Nanobody substitutions against a dioxygenase ferredoxin subunit

The target is the ferredoxin subunit of naphthalene 1,2-dioxygenase/anthranilate 1,2-dioxygenase from Alcaligenaceae: MTPPDDWREACLSNDLPEAGTLAVTLDEQVFCLYRVEGATYATADRCSHGRGSLSEGILEAHTIECPFHQGCFDIRTGAPTALPCNRPVKTYATREADGVVWLNTSPRDVAGQP

The starting nanobody, numbered sequentially along its chain, is: QVQLVESGGGLVQAGGSLRLSCAASGFTIGSSLSYWYRQAPGKEREWVAAIYGAGGITRYADSVKGRFTISRDNAKNTVYLQMNSLKPEDTAVYYCNVLARESPRSIRSYWGQGTQVTVSA

Nothing here is measured in a laboratory; every structure and outcome is a computed prediction.

Q: Binder Tyr52 in CDR2 rests against target Leu12 and Val100 and hydrogen-bonds to the target's Asp98 backbone. Binder Ser109 in CDR3 pairs backbones with target Thr25 and touches Leu26. What do Y52R and S109E do?

A: They are expected to enhance affinity greatly, and this variant becomes the running best. Arg52 keeps the tyrosine's contacts. Glu109 keeps the serine's, adding a salt bridge with target Arg8 and a hydrogen bond to the backbone of the like-charged Asp27. The bridge plausibly helps, though neither substitution is tested alone.

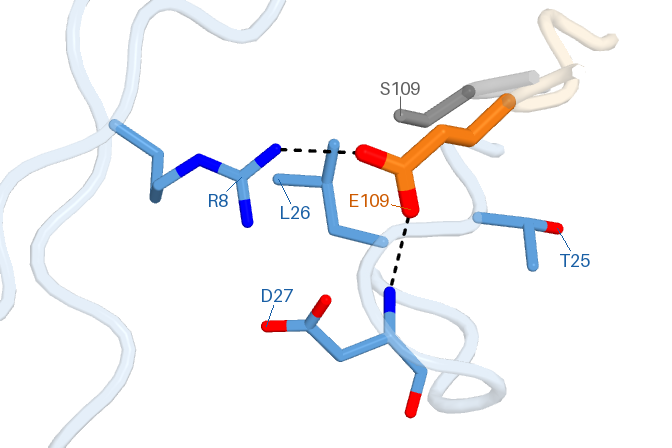
S109E beside target Arg8, Thr25, Leu26 and Asp27, with the old side chain gray, the new orange and target residues blue. Only one of the repeated predictions is pictured each time, with dashes for its possible hydrogen bonds; the description keeps to bonds found in a majority of the models.

Q: Binder Arg108 only grazes target Thr25, while Arg52 covers Leu12 and Val100. How do R52N and R108L fare?

A: The variant comes out far behind in the prediction. No reliable complex emerges, so contacts offer no explanation, but asparagine may be too short to replace arginine.

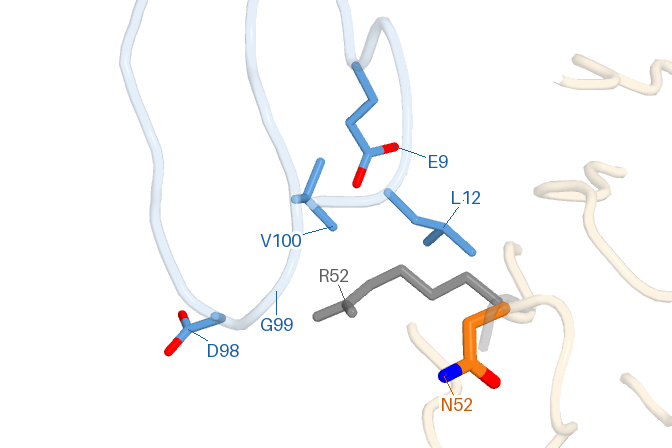
R52N overlaid on the earlier pose, near target Glu9, Leu12, Asp98 and Val100.

Q: Binder Arg59 forms a salt bridge with target Glu9. Binder Arg105 hydrogen-bonds to the backbones of target Ala23 and Ser55. What about R59K with R105H?

A: This is predicted to be very harmful. Lys59 switches to target Asp98, leaving Glu9 to binder Arg52. His105 keeps the Ala23 bond but loses Ser55, perhaps for lack of reach.

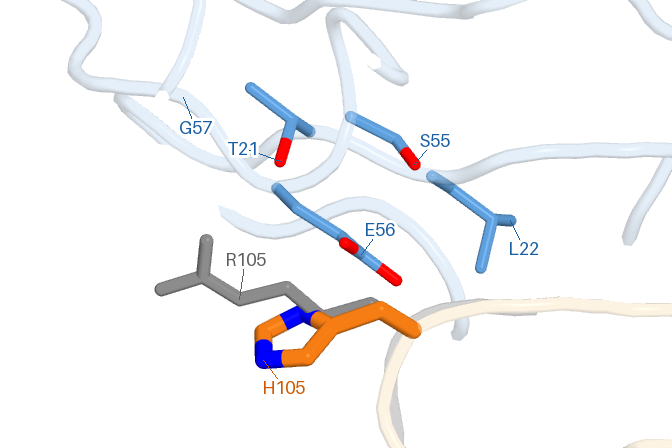
R105H near target Leu22, Ser55 and Glu56.

Q: Binder Leu33 in CDR1 lies against target Glu9, Cys11 and Leu12, the last shared with Arg52. What follows from L33F and R52N?

A: Predicted affinity falls sharply. Phe33 extends to target Val100, but Asn52 merely brushes that residue and loses Leu12 and Asp98. The added ring apparently cannot make up for the arginine.

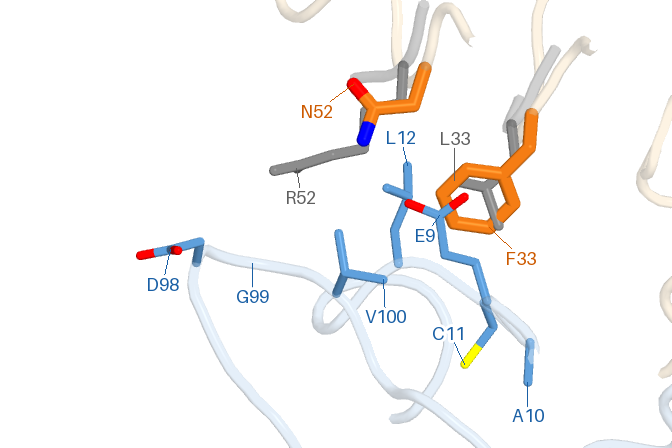
L33F and R52N near target Glu9, Cys11, Leu12 and Val100.

Q: Those same binder residues both contact target Leu12. What if they become glutamines, through L33Q and R52Q?

A: The pair is expected to reduce affinity greatly, and its placement is too uncertain to interpret. Neutral amides may suit neither this hydrophobic patch nor its acidic rim.

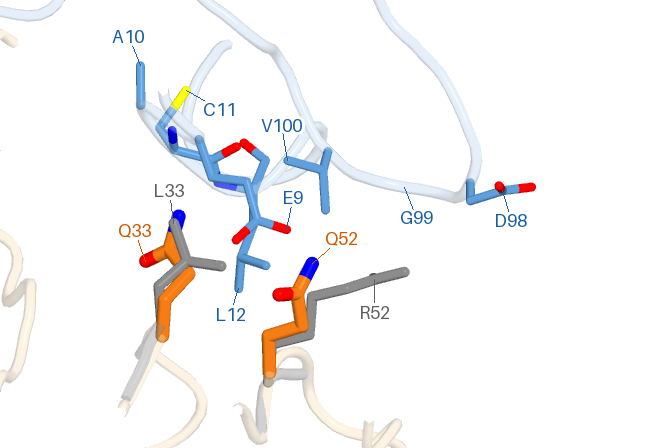
L33Q and R52Q overlaid on the earlier pose, near target Glu9, Leu12 and Val100.

Q: Binder Ser31 skims target Leu12, and Arg59 pairs with Glu9. How do S31D and R59K compare?

A: They come out behind in the prediction. Asp31 stays peripheral and Lys59 finds no lasting partner. Binder Arg52 takes over target Glu9 and releases Asp98. Extra negative charge may be unwelcome near this acidic surface.

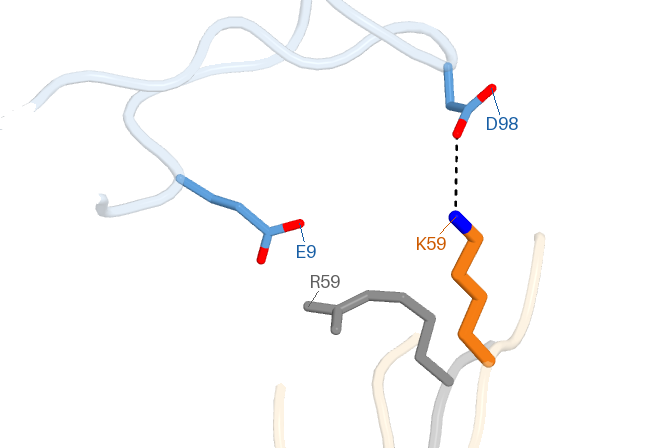
R59K with target Glu9 and Asp98.

Q: Binder Arg52 and Arg105 hydrogen-bond to the target backbone at Asp98 and Ser55, respectively. What do R52K and R105G do?

A: The prediction puts them far behind, without a trustworthy binding position. Lysine keeps the charge but lacks arginine's flat, hydrogen-bonding tip, and glycine may loosen CDR3; either could matter.

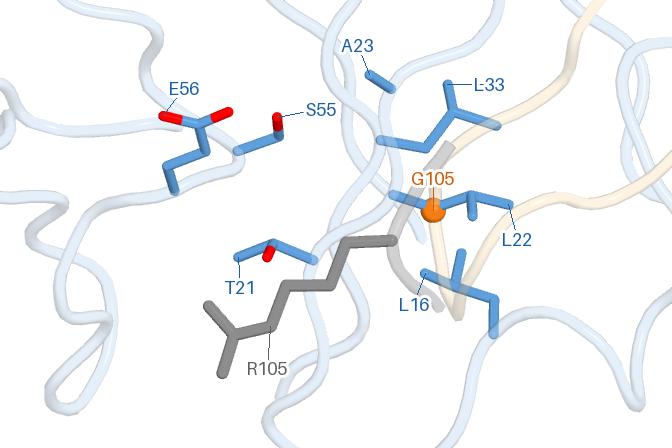
R105G overlaid on the earlier pose, near target Leu22, Ala23 and Ser55.

Q: Binder Tyr35 touches and hydrogen-bonds to target Glu9, which Leu33 also contacts. What happens with L33A and Y35N?

A: The variant comes out ahead in the prediction and becomes the running best. Ala33 makes only faint contact, while Asn35 preserves the hydrogen bond. Binder Arg52 leaves target Asp98 and replaces Arg59 as Glu9's salt-bridge partner, and binder Leu99 shifts from Ala10 to Glu9. Smaller side chains may let these neighbours settle around the glutamate. The new bridge alone is no explanation, since it also appears in both R59K variants.

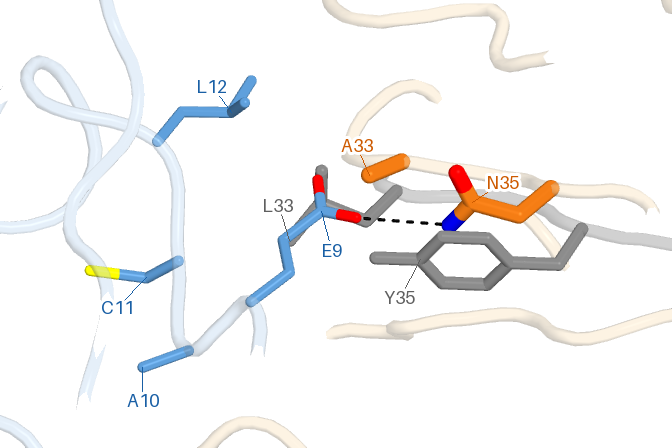
L33A and Y35N beside target Glu9, Ala10, Cys11 and Leu12.

Q: Binder Gly53 hardly reaches target Leu12. Binder Ile107 sits against target Asp15 and Leu22 and pairs backbones with Ala23 and Thr25. What about G53M and I107K?

A: They are predicted to be very harmful. Met53 meets target Glu9, Cys11 and Val100, and Lys107 gains a salt bridge with Asp15. However, binder Asn35 loses its Glu9 bond and Arg52 leaves Leu12 and Val100. The new contacts seem to displace more useful ones.

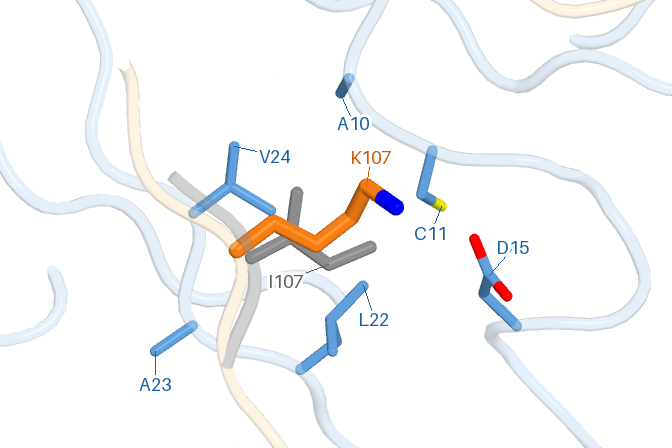
I107K among target Cys11, Asp15, Leu22 and Val24.

Q: Binder Ala33 lightly touches target Glu9 and Leu12, and Glu109 bridges to Arg8. How do A33Y and E109Y fare?

A: A large drop in affinity is expected, and no dependable complex forms. Tyrosine could crowd position 33, and cannot form a salt bridge at 109.

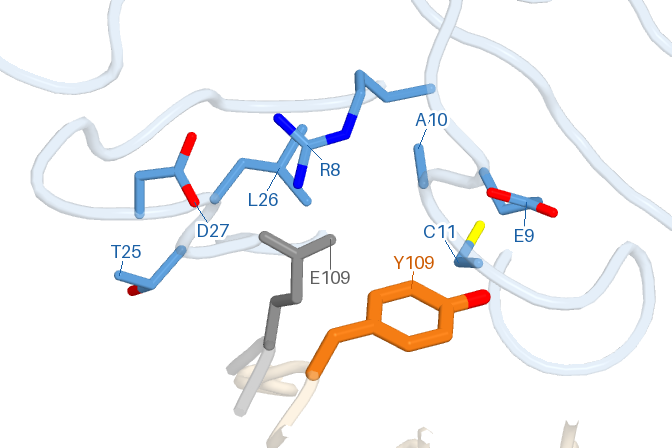
E109Y near target Arg8, Thr25, Leu26 and Asp27.

Q: Binder Arg101 forms a salt bridge with target Asp15, as Glu109 does with Arg8. What follows from R101I and E109Q?

A: The variant falls far behind in the prediction, with its position unresolved. Glutamine roughly preserves glutamate's shape, so lost charge at either site is a reasonable suspect.

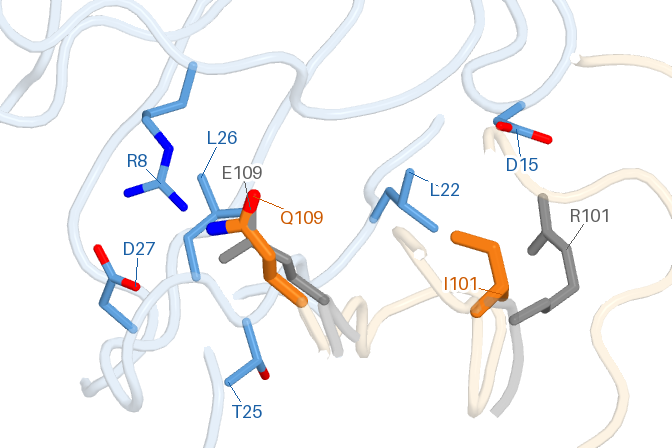
R101I and E109Q overlaid on the earlier pose, near target Arg8, Asp15 and Leu22.

Q: Binder Arg59 now has no lasting partner, while Arg105 holds target Ala23 and Ser55. What do R59E and R105G do?

A: They are expected to reduce affinity greatly. The nanobody docks differently, with Glu59 against target Arg51, Phe68 and Gln70, and Gly105 loosely near Pro17 and Thr21. Losing Arg105 or reversing the charge at 59 may undermine the original arrangement.

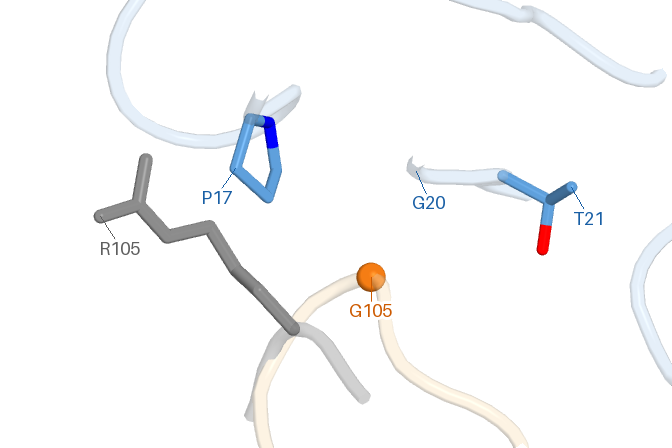
R105G near target Pro17, Gly20 and Thr21, with the earlier binder overlaid on this variant's pose.

Q: Binder Ser106 brushes target Leu22 and Ala23, and Glu109 pairs with Arg8. What about S106Y with E109V?

A: The prediction rates this very harmful and yields no credible placement. Valine removes the charge facing target Arg8, a likely cost, although tyrosine's bulk could contribute.

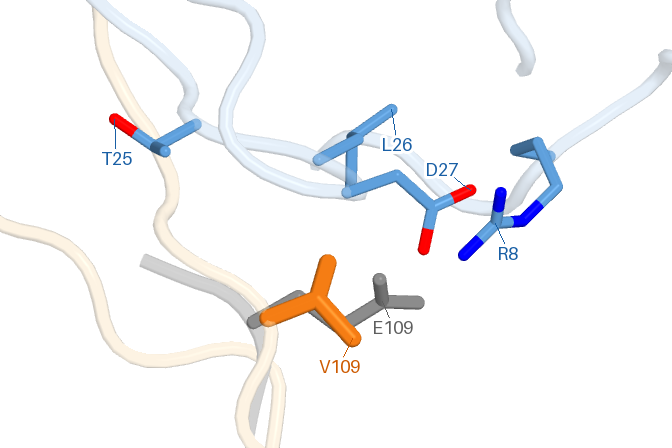
E109V overlaid on the earlier pose, near target Arg8, Thr25, Leu26 and Asp27.

Q: Binder Arg52 now bridges to target Glu9 while covering Leu12 and Val100; Ser106 remains marginal. How do R52E and S106A compare?

A: They come out far behind in the prediction. Ala106 touches as lightly as serine does. Glu52 loses target Val100 and faces Glu9 with a like charge, making repulsion a probable cause.

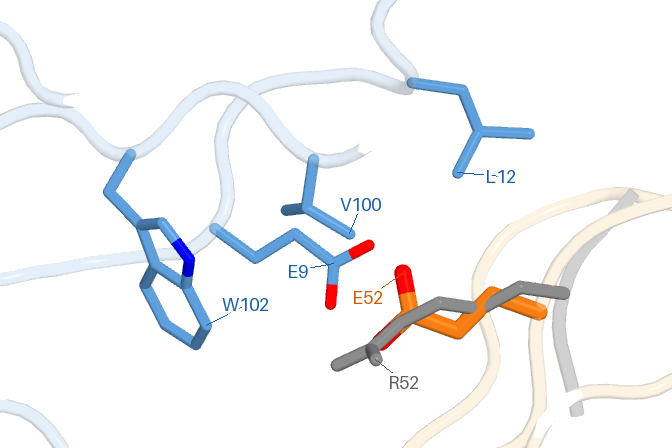
R52E near target Glu9, Leu12, Val100 and Trp102.

Q: Binder Ser31 is at the edge of target Leu12, against which Arg52 rests. What happens with S31P and R52G?

A: Predicted affinity drops steeply. Pro31 stays peripheral, while Gly52 gives up target Glu9 and Val100 and scarcely reaches Leu12. The missing arginine is the likelier reason.

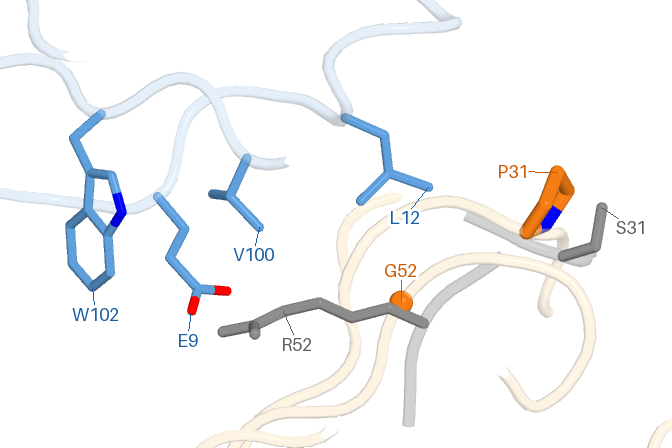
S31P and R52G near target Glu9, Leu12, Val100 and Trp102.

Q: Binder Ser106 grazes target Leu22 and Ala23, and Ile107 contacts Asp15 and Leu22. What do S106L and I107L do?

A: They are predicted to be harmful. Leu106 settles against target Ala23, while Leu107 keeps its backbone bonds and trades Asp15 for Cys11 and Val24. These contacts do not explain the loss, though isoleucine generally favors strand geometry more than leucine does.

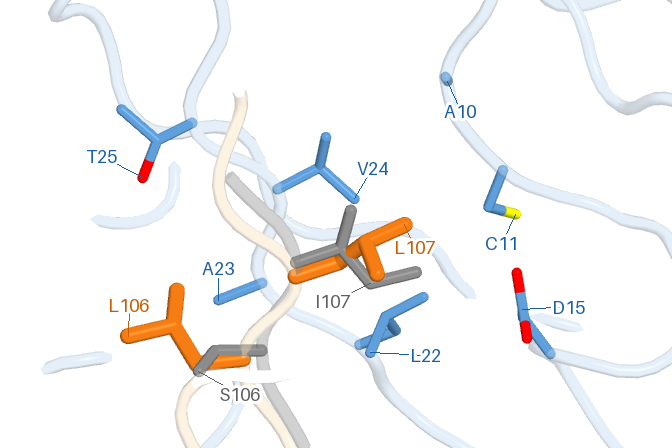
S106L and I107L near target Cys11, Leu22, Ala23 and Val24.

Q: Binder Ser31 skims target Leu12, and binder Thr58 has no persistent target contact. How do S31T and T58L fare?

A: They are expected to enhance affinity, giving a new running best. Neither position gains a contact, but binder Arg59 forms a salt bridge with target Asp98. Any benefit is probably indirect, perhaps through the positioning of CDR2.

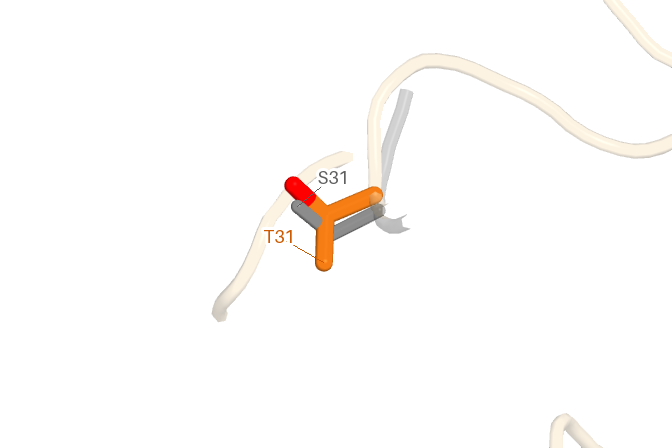
S31T, with no target residue close enough to draw.

The best design overall carries S31T, L33A, Y35N, Y52R, T58L and S109E. It has a confidently modelled interface and comes out far ahead of the start in the prediction: QVQLVESGGGLVQAGGSLRLSCAASGFTIGTSASNWYRQAPGKEREWVAAIRGAGGILRYADSVKGRFTISRDNAKNTVYLQMNSLKPEDTAVYYCNVLARESPRSIREYWGQGTQVTVSA

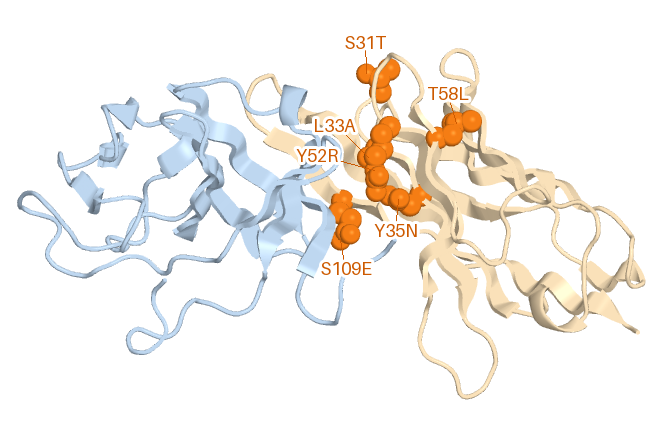
The final complex, with the target pale blue, the binder pale orange and substituted side chains as orange spheres.

The predictions favor a binder whose CDR3 pairs backbones with target Ala23 and Thr25, flanked by complementary charges. In that loop they favor Glu109 facing target Arg8, Arg101 facing Asp15, Arg105 reaching the Ser55 backbone and Ile107 against Leu22. Binder Arg108 also meets target Glu28 in the final model.

Around target Glu9, they favor a small residue at binder position 33, a compact hydrogen-bond donor at 35 and arginine at 52, which offers both positive charge and a long side chain to cover Leu12 and Val100. Binder Arg59 adds a bridge to target Asp98.

They disfavor replacing binder Arg52, Arg105 or Glu109, adding acidic residues near target Glu9, and introducing bulk that displaces existing contacts. Because every substitution is tested in a pair, these preferences for individual positions remain inferences.